# Reading a nanobody interface on ribonuclease 3

The target is the double-stranded RNA-binding (DRBM) domain of ribonuclease 3 from Anoxybacillus flavithermus, and the binder is a nanobody (VHH).

Target sequence: DYKSQLQEFVQRDGSGVLEYKILQERGPAHNKEFVSRVSLNGEELGVGVGRSKKEAEQRAAQMALAKLKQ

Starting nanobody: QVQLVESGGGLVQPGGSLRLSCVASGFDPSEYSSVYEGWFRQAPGKEREGLSLISMKNGGNTSYSDSVKGRFTISRDNAKNTVYLQMNSLKPEDTAVYYCVAVLILYGGGNAYWGQGTQVTVSS

The predicted pose of the binder on its target:
């Protein structure tokens, strides 16, 4: 669960506020597409695209973790 | 007009490799606060699956789905405005139409744009 991993990673340093925002929601109810962005203290860390808000957020969190761990 | 054109699909045996390319055009990256590109796939009878994304502006950071992590590598050639997906150790379950995606973000909004798809078939 990438969202949980990202939260744990950020909390290890004792600071920072993660924010997820849905930037796009398109399509009919049974075939929706979501774009999510995750930020840390206002800095964009990653984006994700998915068929649900949860999937898009998980993809965004995965990208953010990759950025922070390098 | 945003256009994404995939190439590099084909028939390959299990264990083989393919390299997909996606050429993007029709937008000026400097007009956006961020731009991401990547790959999805859709197998017959299955829902579209996200595979990998790479950012154009945040140090080129990447993400991978668990299903392809360690086997697929996304990369980008900025001079050619081309994103690649190197696919190694291919399995029959990797058979799908592979789509390039671009996510263009400005302020609090964003849009995803898709290519036409390229078929990858992994079969003996």
């Amino acid at each position: 669960d990438y969202k949980s991993q990202l939260q744990e990673f950020v909390q290890r340093d004792g600071s920072g506020v993660l924010e997820y925002k849905i930037l796009q929601e398109r399509g009919p109810a049974h075939n929706k597409e979501f774009v999510s962005r995750v930020s840390l203290n206002g800095e964009e860390l990653g984006v994700g695209v998915g068929r649900s808000k949860k999937e898009a957020e998980q993809r965004a969190a995965q990208m953010a973790l990759a950025k922070l761990k390098q | 007009q945003v256009q994404l054109v995939e190439s590099g699909g084909g028939l390959v045996q299990p264990g083989g490799s393919l390299r997909l390319s996606c050429v993007a055009s029709g937008f000026d990256p400097s007009e956006y606060s961020s731009v991401y590109e990547g790959w999805f796939r859709q197998a017959p009878g299955k829902e579209r699956e996200g595979l990998s994304l790479i950012s154009m502006k945040n140090g080129g950071n990447t993400s991978y789905s668990d299903s392809v992590k360690g086997r697929f590598t996304i990369s980008r050639d900025n001079a050619k405005n081309t994103v690649y997906l190197q696919m190694n150790s291919l399995k029959p379950e990797d058979t799908a139409v592979y789509y390039c995606v671009a996510v263009l973000i400005l302020y609090g909004g964003g849009n995803a744009y898709w290519g036409q798809g390229t078929q990858v078939t992994v079969s003996s």

The site spans target strands, including L23, Q24, E44 and V47, and a helix bearing Q62, M63 and K67. The nanobody's CDR3 lies by target L23 and Q24, CDR1 meets E44, and CDR2 and the framework reach the helix. Numbering is sequential along each chain, with no antibody scheme.

All structures here, and all verdicts on binding, are computed rather than measured. Each variant adds mutations to the template, the best nanobody so far.

## CDR1, CDR3 and the target's strands

If the binder carries S34R+T62Y+G110S, does it bind more strongly?

Prediction: No, it weakens greatly. In the template, S34 hydrogen-bonds to target E44, while binder T62 and G110 only graze the surface. The variant cannot be placed reliably on the target, and no one mutation can be blamed.

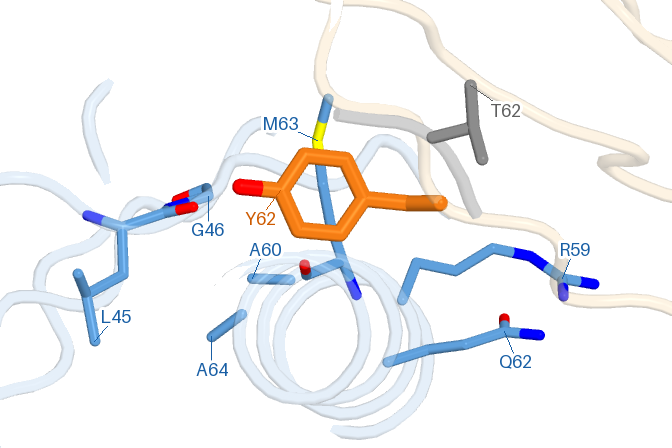
T62Y, laid onto the template's pose near target Q62 and M63, with the old side chain gray, the new one orange and target residues blue. Here and below, any dashes link polar atoms that lie close in one sampled model; the text counts only contacts that most of the models share.

Is S34F+Y36L+A112S a good or bad idea for binding?

Prediction: Bad idea; binding drops sharply. Template S34 and Y36 both hydrogen-bond to target E44, and the tyrosine also rests against G46, V47 and M63; binder A112 makes little contact. No dependable complex emerges, perhaps because neither phenylalanine nor leucine can supply those hydrogen bonds.

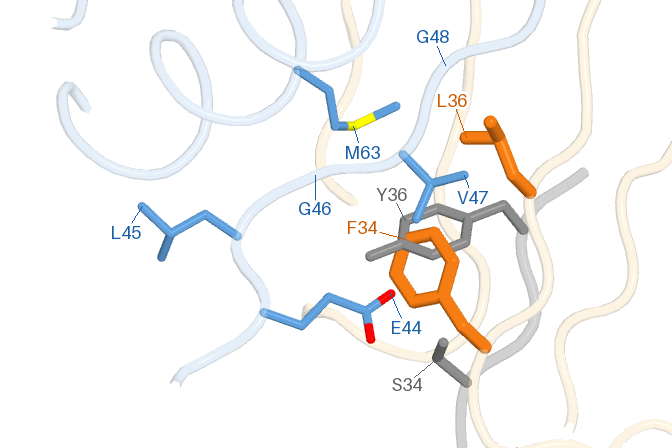
Y36L and S34F beside target E44, G46, V47 and M63.

What is the net effect of G110Y alone?

Prediction: A large loss in binding. Binder G110 skims target L23 and Q24, and with tyrosine there the binding mode becomes uncertain. A reasonable inference is that the loop needs glycine's small size or backbone freedom.

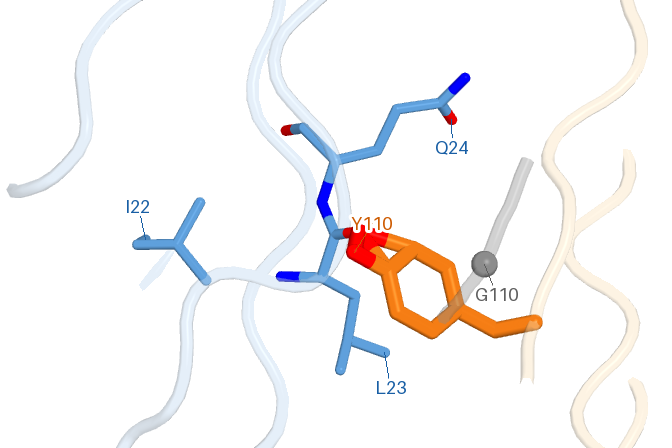
G110Y beside target I22, L23 and Q24.

Would G108D+N111S strengthen binding?

Prediction: Yes, it gets stronger, and this variant becomes the template. Where glycine hardly made contact, D108 packs against target K21 and forms a salt bridge with target R37. S111 keeps a hydrogen bond to target Q24 but gives up the one to R26. Binder Y107 and N61 also gain hydrogen bonds, to target R37 and K67 respectively. An acid beside two basic residues plausibly helps, though neither mutation is tested alone.

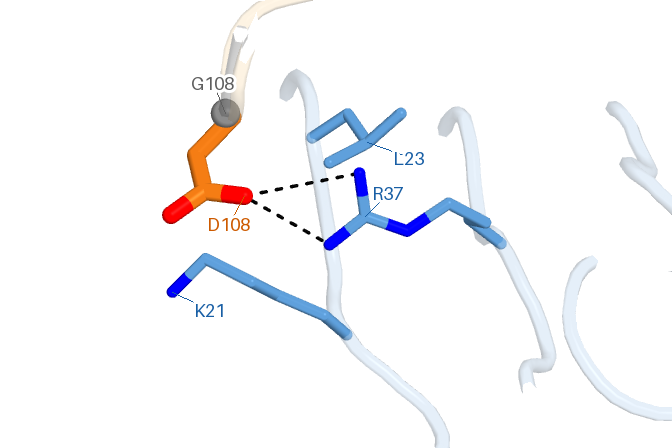
G108D with target K21, L23 and R37.

How about Y36K: good idea or bad?

Prediction: Bad idea; affinity falls steeply. K36 forms a salt bridge with target E44 but loses the ring's packing against V47 and M63. The nanobody shifts, making some new contacts while losing framework contacts with target V49 and E33. Pairing charges apparently cannot replace an aromatic ring that covers a hydrophobic patch.

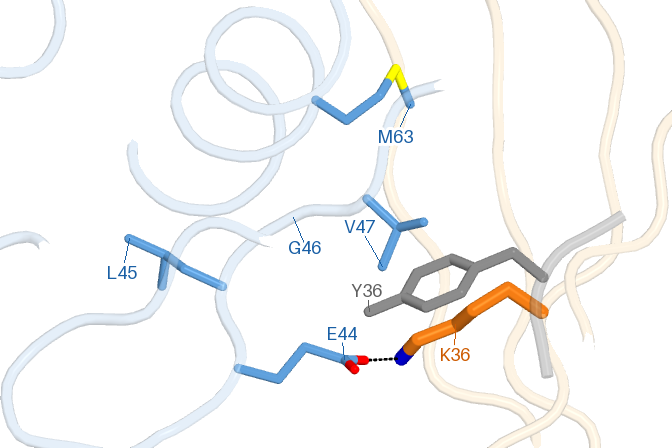
Y36K with target E44, V47 and M63.

## CDR2 at the helix, CDR3 along the sheet

What is the net effect of adding N61D+A112L to the template?

Prediction: Essentially none, so the template stays. D61 trades hydrogen bonds to target K67 and Q70 for a salt bridge with K67. L112 reaches further than alanine, packing against target E33 and V49, but binder L53 loses its packing on target V47 and M63. The gains and losses may cancel.

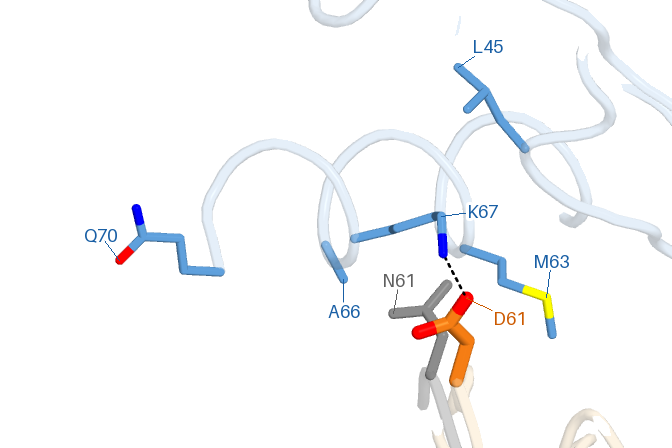
N61D near target M63, K67 and Q70.

If the binder carries N61D+G109T, does binding tighten?

Prediction: No, it stays about the same, and neither mutation is kept. D61 again swaps its hydrogen bonds for a salt bridge to target K67, seemingly an even trade. T109, like the glycine before it, only brushes target L23.

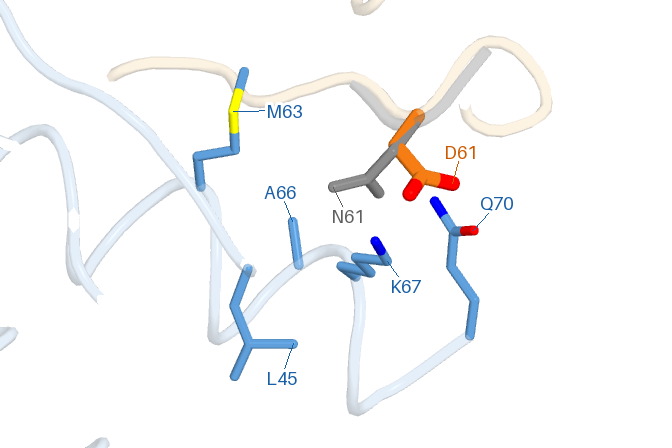
N61D beside target A66, K67 and Q70.

T62N+I105A+D108L: a good or bad move?

Prediction: A bad one; binding drops. A105 loses isoleucine's packing against target L23 and V47, and L108 loses both the packing on target K21 and the salt bridge to R37. Binder position 62 remains marginal. Either the lost hydrophobic surface or the lost charge could be responsible.

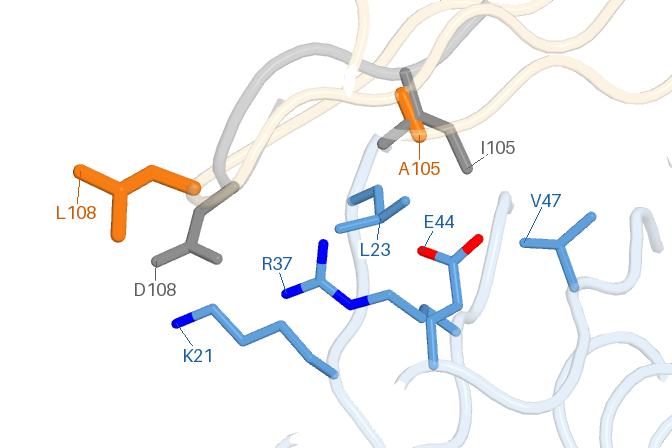
I105A and D108L with target K21, L23, R37 and V47.

What does Y107N+S111T do to binding overall?

Prediction: No net effect, and the template is unchanged. Binder residue 107 bonds to target R37 through its own backbone, which asparagine does just as tyrosine did. T111 retains a hydroxyl and the hydrogen bond to target Q24, adding some packing. Preserving both bonds may explain the tolerance, despite a few contacts lost elsewhere.

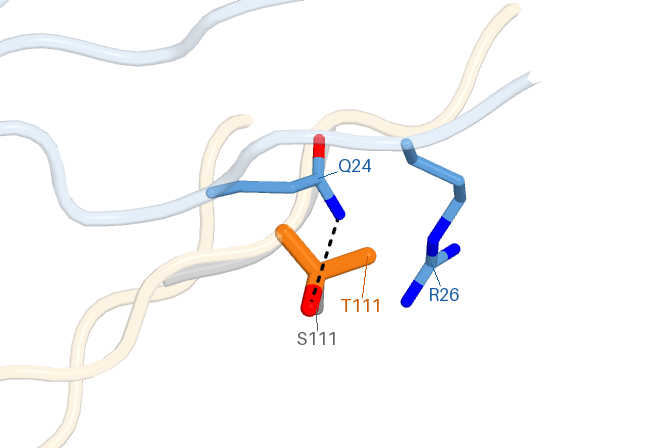
S111T beside target Q24 and R26.

Would the nanobody hold on more tightly with T62A?

Prediction: No, binding is about the same, so T62 stays. Threonine and alanine both sit at the fringe of the interface near target A66, leaving little contact to lose.

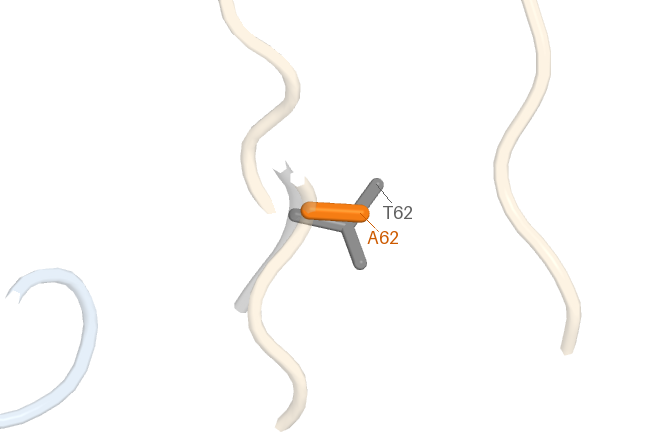
T62A, with no target residue near enough to draw.

Is G60D+N61D+G109T a good or bad idea?

Prediction: Good idea; affinity rises, and all three mutations enter the template. D61 makes its salt bridge to target K67, and T109 still only brushes target L23. Since N61D+G109T was neutral on the same template, G60D appears to make the difference in this combination. Yet neither glycine nor aspartate at 60 touches the target steadily, so the contacts do not explain the gain.

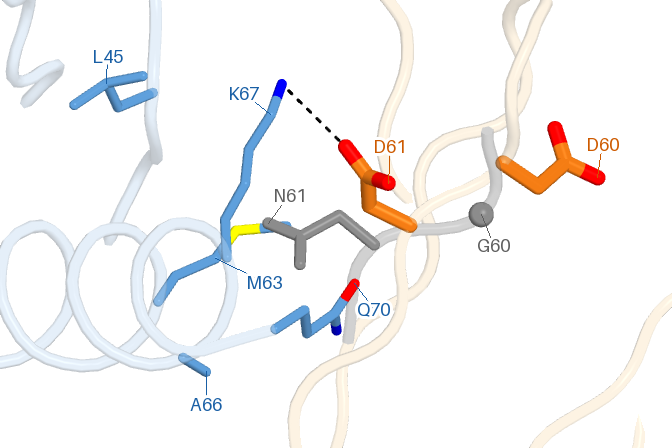
N61D and G60D, shown with target M63, K67 and Q70.

What is the net effect of I105V?

Prediction: A net gain in binding, and V105 is carried forward. Valine keeps isoleucine's packing against target L23 but no longer reaches V47. Binder V103 now packs against target V47, and binder Y36 against target G46. Removing one carbon may let the neighbours settle closer, whereas alanine, in the earlier variant, lost the L23 packing too.

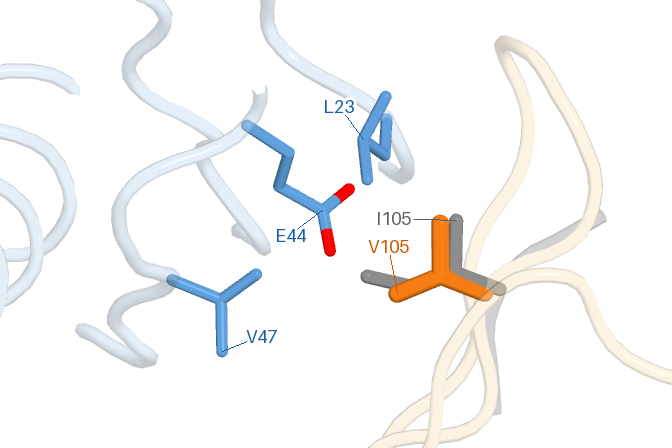
I105V with target L23, E44 and V47.

## The CDRs around target Q24, M63 and K67

If the binder carries Y36V+A112Y, does binding get stronger?

Prediction: No, it gets much weaker. Y112 keeps alanine's contacts with target R26 and V49, adds packing on R26, E33 and V35, and hydrogen-bonds to E33. However, V36 retains only target M63 of tyrosine's partners, and binder S111 loses its bond to target Q24. Given Y36K, losing Y36 is the likelier cause, though Y112 may contribute.

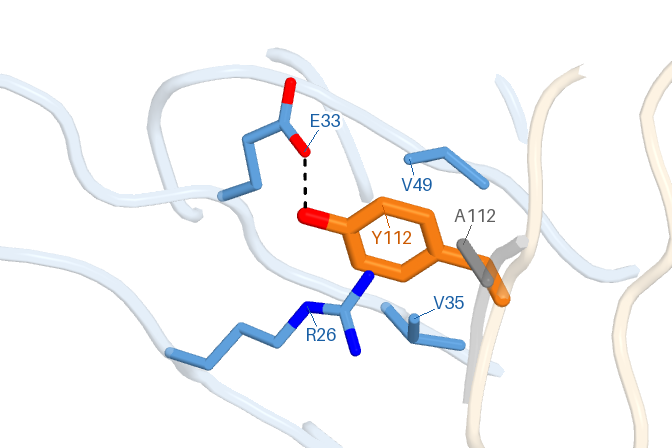
A112Y among target R26, E33, V35 and V49.

And S55Y+G110R: good or bad for binding?

Prediction: Bad; binding falls a long way. In this template, the G110 backbone hydrogen-bonds to target Q24 and to the backbone of L23, while binder S55 lightly touches target M63. The variant has no trustworthy placement. As with G110Y, bulk may disrupt the close backbone approach, though S55Y cannot be excluded.

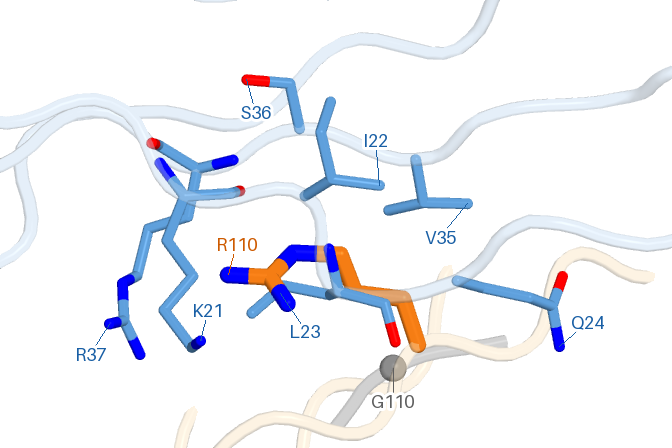
G110R, laid onto the template's pose near target L23, Q24, V35 and R37.

On balance, what does D61V do to binding?

Prediction: It brings a net loss. Valine still packs against target K67 but cannot form the salt bridge, and binder Y36 loses its contact with target G46. Since asparagine and aspartate performed similarly, this position seems to benefit from a polar interaction, whether hydrogen bond or salt bridge.

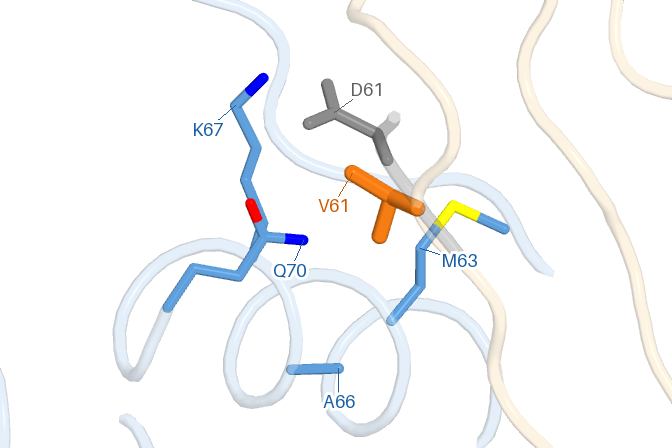
D61V near target M63, K67 and Q70.

Would G110A+S111N make binding stronger?

Prediction: No, it weakens severely. A110 preserves glycine's backbone bonds and adds packing against target L23 and V35, while N111 bonds to target R26 as well as Q24. These contacts do not account for the loss. Strain from alanine's methyl group would fit the other results at binder position 110, but this pair does not isolate it.

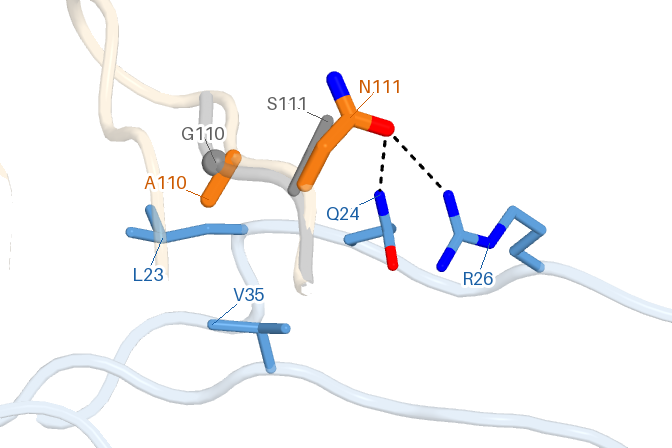
G110A and S111N with target L23, Q24, R26 and V35.

Is S55Y+D61R+V105Y a good or bad idea for binding?

Prediction: Bad idea; binding drops heavily, and the modelled complex is too uncertain to read. Arginine would bring a positive charge to target K67, where aspartate made a salt bridge. The tyrosines could crowd target M63 and L23, where the template has small serine and valine. Any of these might contribute.

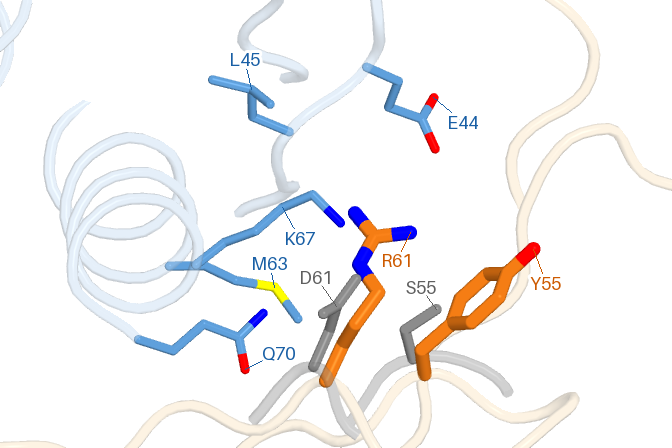
D61R and S55Y, laid onto the template's pose near target E44, M63 and K67.

## The whole interface

The best design is the starting nanobody with G60D+N61D+I105V+G108D+G109T+N111S. It is predicted to bind far better than the start, with a confidently modelled interface.

Final sequence: QVQLVESGGGLVQPGGSLRLSCVASGFDPSEYSSVYEGWFRQAPGKEREGLSLISMKNGDDTSYSDSVKGRFTISRDNAKNTVYLQMNSLKPEDTAVYYCVAVLVLYDTGSAYWGQGTQVTVSS

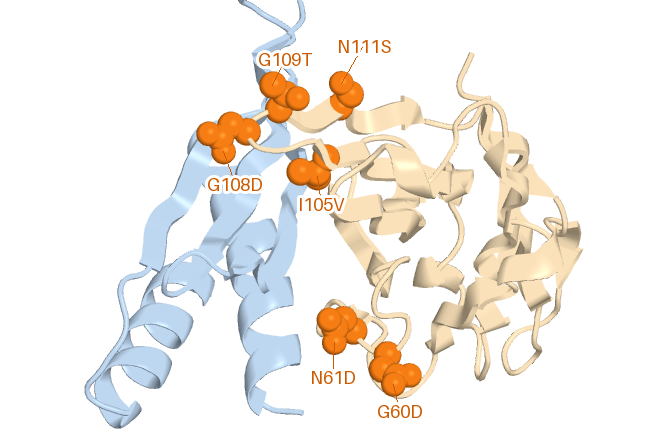
The final complex, with the target pale blue, the binder pale orange and side chains that differ from the start as orange spheres.

So what does this target want? The predictions favor tyrosine at binder position 36, hydrogen-bonding to target E44 alongside binder S34 and covering target G46, V47 and M63. In CDR3 they favor valine at 105 against target L23, aspartate at 108 beside target K21 and R37, and glycine at 110, where the two backbones pair. Serine or threonine at 111 suits target Q24.

In CDR2, they favor aspartate or asparagine at 61 facing target K67, and aspartate at 60 in the company of D61 and T109. Binder positions 62, 107 and 109 appear more forgiving, at least of modest side chains.

The predictions argue against replacing binder Y36 or G110, removing the polar group at 61, or adding several bulky residues at once. Extra contacts alone are a poor guide: here a slightly smaller side chain improves predicted binding, while variants that add packing can fare much worse.